User: The target is a lipoprotein from Flavobacterium.

Target sequence: MKKIFFLLSLLLVLTSCNLDDEPKNEYVLLPVEDVVMPTEFNINEVNPILIKYRRPTTCHLYNGLYYNAEDYTRTVAISFVKLNENNCLDASEEGPYEVYLNFKPTEITTYHFKFWLGVNSDGQDEFLEYDVEVN

Starting minibinder: NEDDKLKYEATREEKIKDGIKYYEGIIIATKGGLTQYFIFKYSDKERHLKEMKEIIEDLPLYFQ

Here is the predicted structure of the unmutated complex.
């Protein structure tokens, strides 16, 4: 009888199922290249902040902004989806691309903005930093 | 189209660091395939709630 052979084959199927890792798209933070910051903010109004960025490869797709708020400090970076594909081309010379951060303050104060520039050669985060008064 | 609609989820958590209570809020908003990600960290509860409310009210501004 071949019943023992079928049981062994079934065990092989169970041990072989879905163990290859599927390639996944990843969310990554990428640096800002430049910012056009207003010299002052107008209270209770939209204050457009122009942010310029580049993408490393054609597989990096803009996803949105990372926006961290702590007291009167705002830390901003760019969120991308990195496609897990084999046909990615260098795109670092494309752009720059532009996005607006539409900031609407409701308090008369000074905001400290930090735009992430990536990690320097010493392994430290670098930022473009601005102190902007709301009037 | 359902993908063009603005949708959001907001969560809040009270945390303790070094014996000091603070509040962390996260708003994840999507529209047209884009995702905006907001993190709020405040020790003042009223300010934390105010800032989250203001971002939620103004979410359309963040999708142009």
């Amino acid at each position: 009888m071949k019943k023992i052979f079928f049981l062994l084959s079934l065990l092989l199927v169970l041990t072989s199922c879905n163990l290859d890792d599927e390639p996944k798209n990843e969310y990554v933070l990428l640096p800002v290249e430049d910012v056009v910051m207003p010299t002052e903010f107008n209270i209770n109004e939209v204050n457009p902040i122009l942010i310029k960025y580049r993408r490393p490869t054609t597989c990096h797709l803009y996803n949105g902004l990372y926006y961290n708020a702590e007291d009167y400090t705002r830390t901003v970076a760019i969120s991308f989806v990195k496609l897990n594909e084999n046909n990615c081309l260098d795109a670092s010379e494309e752009g720059p691309y532009e996005v607006y951060l539409n900031f609407k303050p409701t308090e008369i104060t000074t905001y400290h903005f930090k735009f992430w520039l990536g990690v320097n050669s010493d392994g430290q985060d670098e930022f473009l930093e601005y102190d902007v008064e709301v009037n | 189209n359902e993908d063009d609609k603005l949708k959001y989820e907001a969560t809040r958590e009270e945390k303790i660091k070094d014996g000091i209570k603070y509040y962390e809020g996260i708003i994840i908003a999507t529209k047209g395939g884009l995702t905006q990600y907001f993190i709020f960290k405040y020790s003042d509860k009223e300010r934390h709630l105010k800032e989250m409310k203001e971002i939620i009210e103004d979410l359309p501004l963040y999708f142009q």

Expert: All structures and outcomes here are computed predictions, with no experimental test behind them.

User: What does F38->M do in the binder's third strand?

Expert: It underperforms the starting design in silico. F38 rests against target Y67, and with methionine there the binder cannot be placed reliably. A flexible chain may be a poor substitute for one aromatic ring meeting another. The starting design remains the current lead.

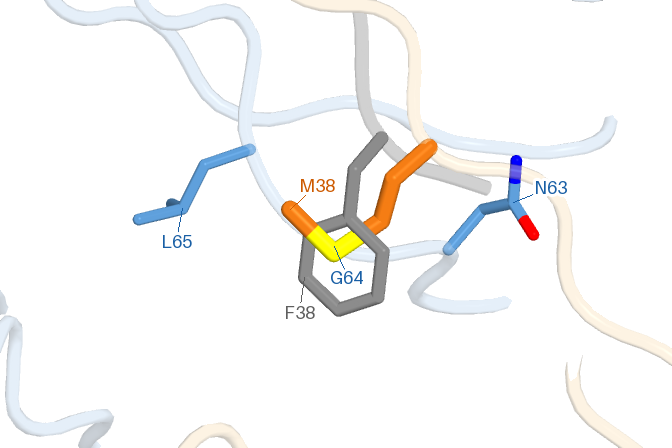
F38->M near target N63, G64 and L65, with the old binder overlaid on the new pose, the old side chain gray, the new one orange and target residues blue. These views use one predicted model apiece and draw its polar contacts as dashes; a bond that most other predictions lack is treated as absent in the text.

User: What about R47->W, in the binder's helix?

Expert: This edit is computed to be strongly unfavorable. R47 forms salt bridges with target D71 and E107, hydrogen-bonds to the D71 backbone and lies against Y72. Tryptophan leaves the binding mode uncertain, plausibly because a bulky neutral ring cannot satisfy that acidic patch.

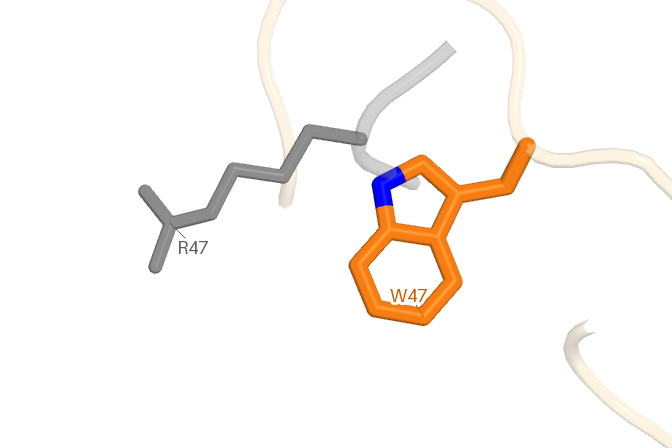
R47->W, with the old binder overlaid on the new pose and no target residue near enough to draw.

User: And a smaller residue there, R47->V?

Expert: Valine also underperforms in silico, though less severely. No dependable pose emerges. It has neither arginine's charge nor its reach toward target D71 and E107, so excess bulk is probably not the only problem at this position.

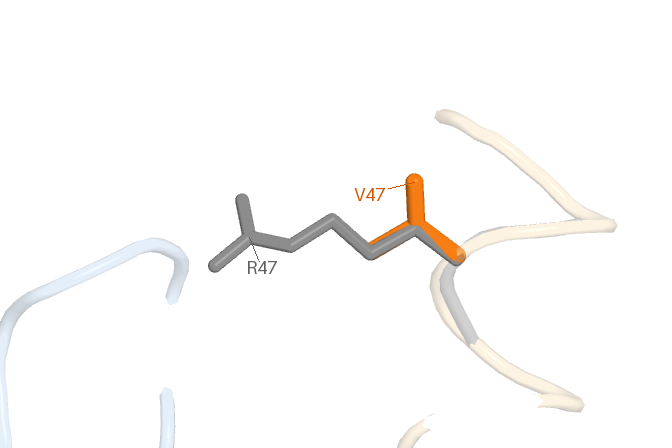
R47->V, with the old binder overlaid on the new pose and no target residue within drawing range.

User: How does R47->Y compare?

Expert: It is computed to be unfavorable, and the docking is again uncertain. Tyrosine can donate a hydrogen bond but cannot form arginine's salt bridges. Together, these replacements suggest that the site prefers a long, positive side chain, and the current lead keeps R47.

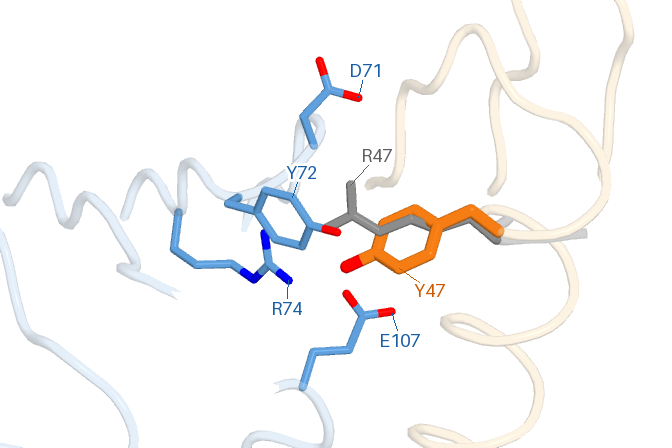
R47->Y with target D71, Y72, R74 and E107.

User: Back on the strand, what happens with T35->L?

Expert: The variant underperforms in silico and is dropped. T35 pairs with target N63 through backbone hydrogen bonding, which leucine could in principle keep, yet no reliable complex is predicted. The contacts do not explain this, although threonine's beta-branched shape may help hold the strand extended.

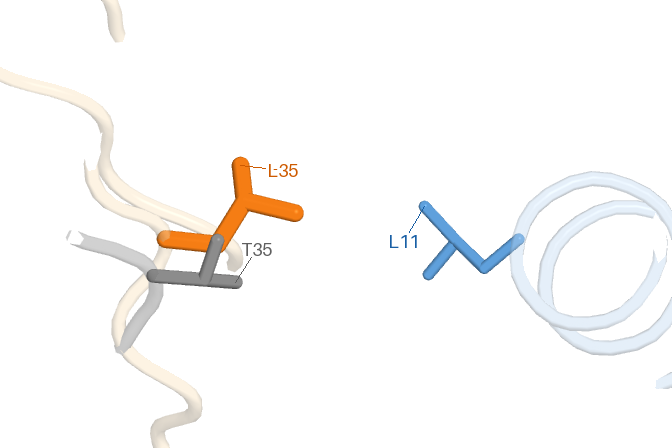
T35->L near target L11, with the old binder overlaid on the new pose.

User: What does D58->Y do in the helix?

Expert: That change is computed to be unfavorable, so D58 stays. The aspartate forms a salt bridge with target K104, whereas the tyrosine variant has no trustworthy placement. Losing the charge pair is a likely cause.

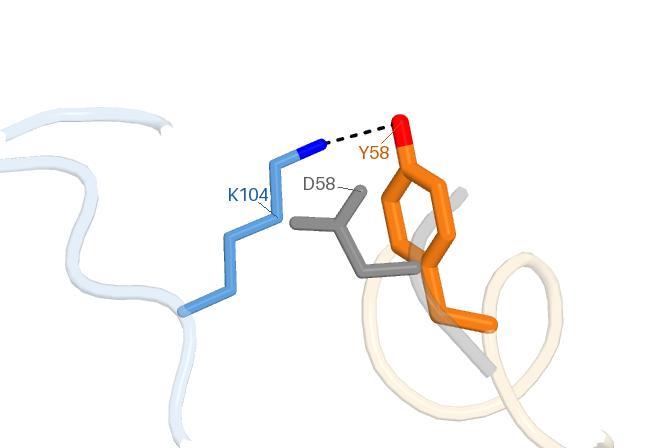
D58->Y with target K104.

User: How does the strand edit Y37->L fare?

Expert: It outperforms the starting design in silico and becomes the current lead. Like tyrosine, leucine makes backbone hydrogen bonds with target L65 and Y67 and sits against Y66. The unchanged contacts leave the gain unexplained, though a smaller hydrophobic group may fit more easily beside that ring.

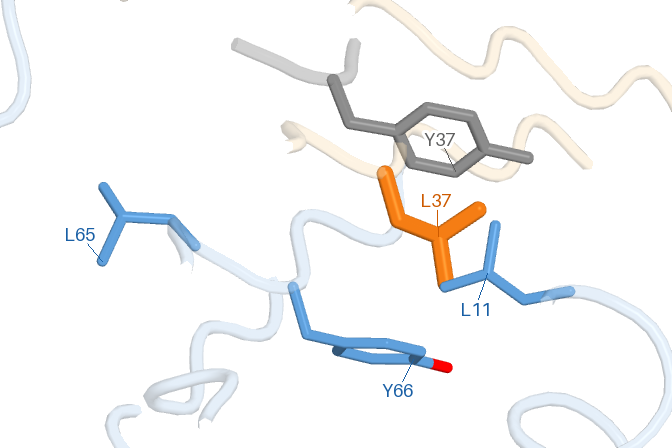
Y37->L with target L11, L65 and Y66.

User: And Q64->T, at the binder's tail?

Expert: This trial is computed to be about neutral, and Q64 is retained. Either polar residue hydrogen-bonds to target N102. Binder Y42 also picks up a contact with target E70, with no evident net benefit.

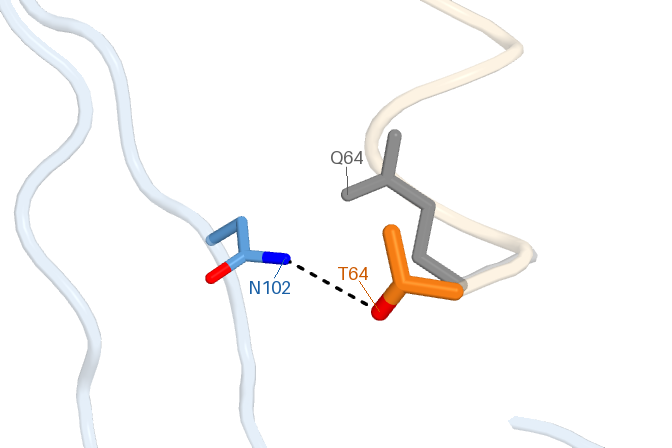
Q64->T with target N102.

User: What comes of L61->W, near the end of the helix?

Expert: In silico, it underperforms the current lead by a wide margin. L61 nestles against target V46 and K104 and has a backbone hydrogen bond to N102. Tryptophan keeps the V46 and N102 interactions but loses K104. Its large, rigid ring may suit this spot poorly, and leucine stays.

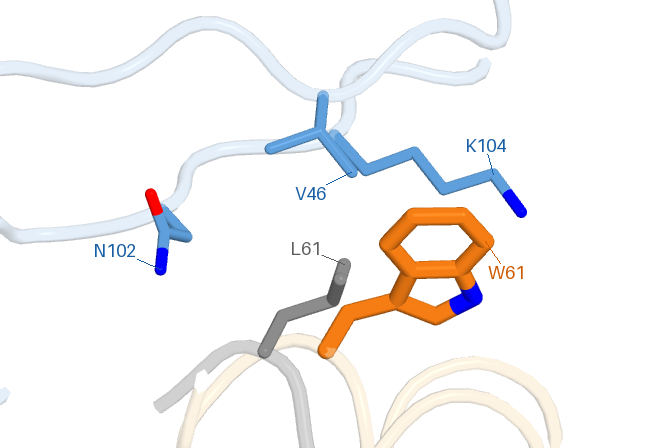
L61->W with target V46, N102 and K104.

User: What about shortening a strand residue with Q36->N?

Expert: The edit is computed to be strongly favorable and joins L37 in the current lead. Both amides hydrogen-bond to the backbone of target L65. Asparagine gives up glutamine's contact with target G64, while binder Y42 gains one with target E70. That same gain accompanies the neutral Q64->T, so a likelier explanation is that the shorter amide makes its hydrogen bond with better geometry or less flexibility.

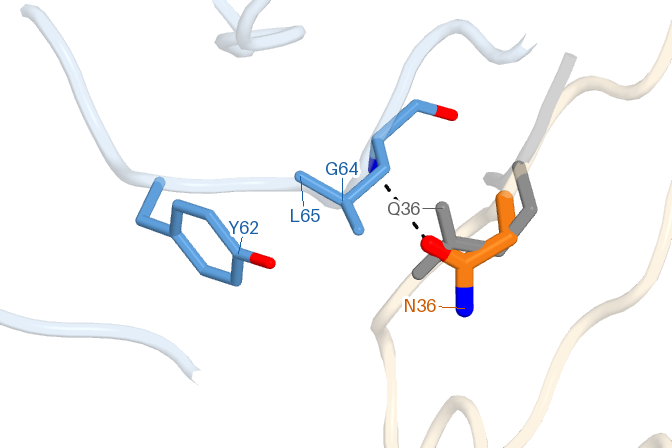
Q36->N with target Y62, G64 and L65.

User: How does Y42->V do, farther along the strand?

Expert: It underperforms in silico and is not kept. Y42 lies across target A69, E70 and D71, hydrogen-bonding to the D71 backbone and to R74. Valine only grazes D71. Binder R47 regains a salt bridge with target D71 that the current lead lacks, but this apparently cannot make up for the missing ring and hydroxyl.

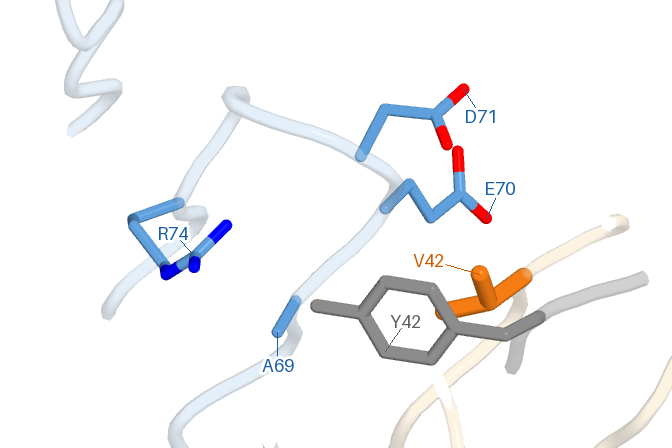
Y42->V with target A69, E70, D71 and R74.

User: What is the effect of I55->E in the helix?

Expert: Glutamate here is computed to be highly unfavorable. I55 makes only glancing contact with target Y67, yet the variant has no convincing bound arrangement. A charge in a hydrophobic spot could disturb either the interface or the binder's own fold. The current lead is unchanged.

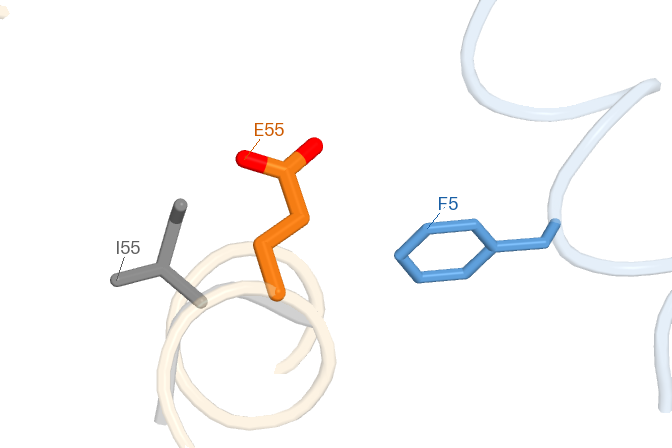
I55->E near target F5, with the old binder overlaid on the new pose.

User: And N36->D?

Expert: Aspartate underperforms asparagine in silico, so N36 stays. Both are modelled with a hydrogen bond to the backbone of target L65, so the contacts do not account for the difference. Since their shapes are similar, the cost may come from placing a negative charge beside the paired strands.

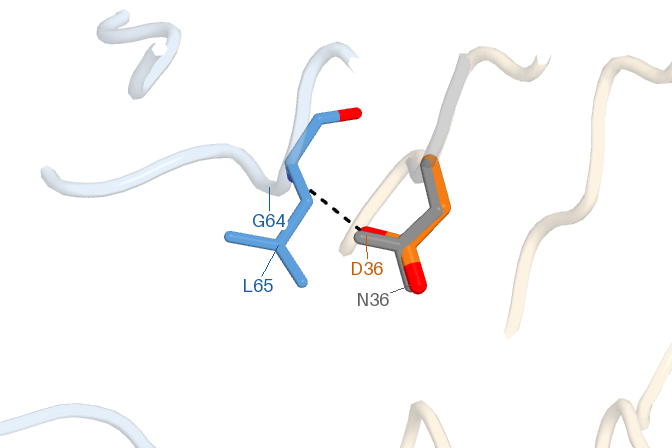
N36->D with target G64 and L65.

User: What does L37->V change?

Expert: The variant performs about level with the current lead in silico, and L37 is carried forward. Valine preserves the backbone pairing with target L65 and Y67 and the contact with Y66, and also meets target L11. Either aliphatic side chain seems adequate here.

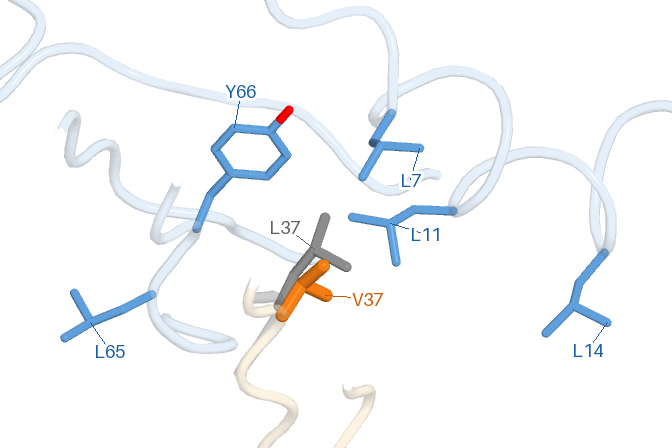
L37->V with target L7, L11, L14, L65 and Y66.

User: How about N36->R?

Expert: It is computed to be very unfavorable and is set aside. Asparagine hydrogen-bonds to the target L65 backbone, while arginine leaves the binder's position unresolved. With glutamine and aspartate also trailing asparagine, the site appears to prefer a side chain that is both short and neutral.

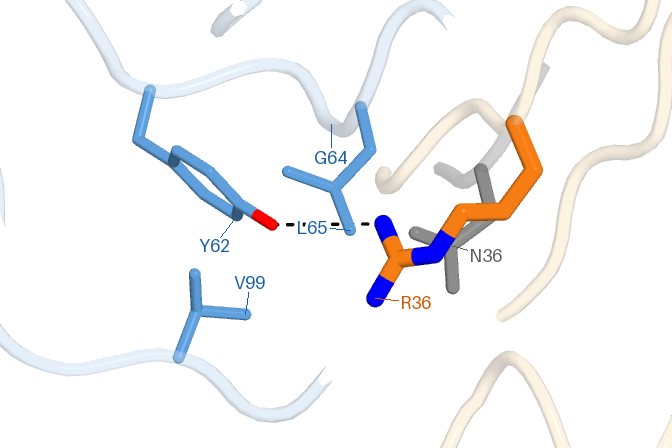
N36->R with target Y62, G64, L65 and V99.

User: What happens with I55->M?

Expert: Methionine outperforms isoleucine in silico, joining N36 and L37 in the current lead. The marginal contact with target Y67 becomes proper packing. A longer, flexible, nonpolar chain probably reaches the ring without the penalty of glutamate's charge.

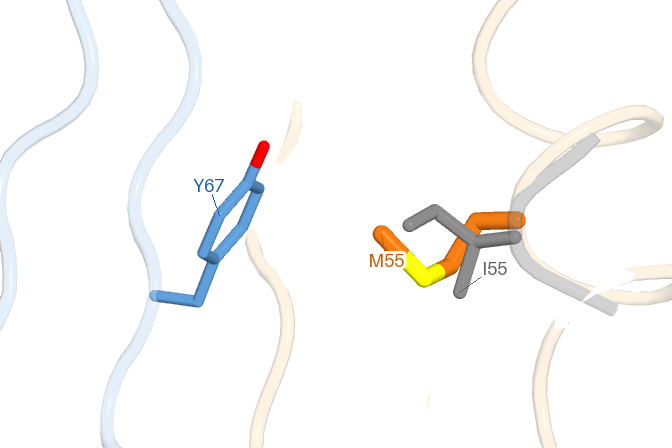
I55->M with target Y67.

User: And reversing a helix charge with E51->R?

Expert: The reversal is computed to be unfavorable, and E51 stays. Glutamate forms a salt bridge with target R74 while sitting near the like-charged E107. Arginine inverts this, pairing with E107 but approaching R74. Elsewhere, binder R47 trades its hydrogen bond to the target D71 backbone for a salt bridge with that residue, binder T35 loses a hydrogen bond to target N63, and binder Y42 loses contact with target A69. These wider losses may outweigh the new pairings.

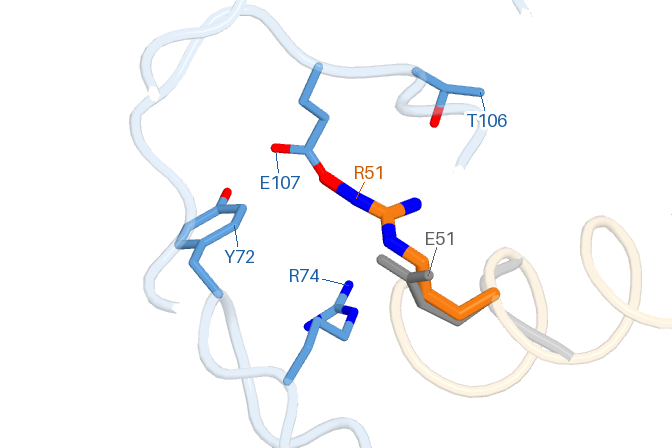
E51->R with target Y72, R74, T106 and E107.

User: Which design comes out best overall?

Expert: The one carrying Q36->N, Y37->L and I55->M. It far outperforms the start in silico, and its interface is predicted with confidence.

Its sequence: NEDDKLKYEATREEKIKDGIKYYEGIIIATKGGLTNLFIFKYSDKERHLKEMKEMIEDLPLYFQ

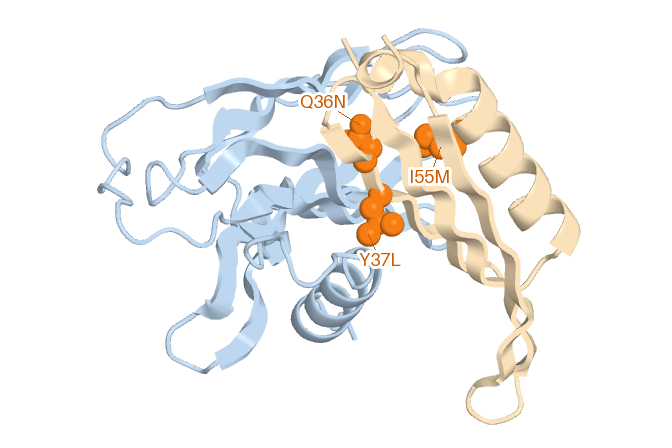
The whole final complex, with the target pale blue, the binder pale orange and side chains that differ from the start as orange spheres.

User: What does this target want from a binder?

Expert: The predictions favor a binder strand whose residues 35, 37, 39 and 41 pair backbone to backbone with the target from N63 to A69. Along that strand they prefer threonine at 35, a short neutral amide at 36, leucine or valine at 37 against target Y66, phenylalanine at 38 against target Y67, and tyrosine at 42 reaching target D71 and R74.

On the binder's helix they favor complementary charges, with R47 by target D71 and E107, E51 by target R74, and D58 by target K104. Nonpolar packing comes from M55 against target Y67 and L61 against target V46 and K104. Binder position 64 accepts glutamine or threonine.

For predicted binding, the changes to avoid in the binder are charge at 36, an acid at 55, tryptophan at 47 or 61, loss of the rings at 38 and 42, and removal or reversal of the helix's paired charges.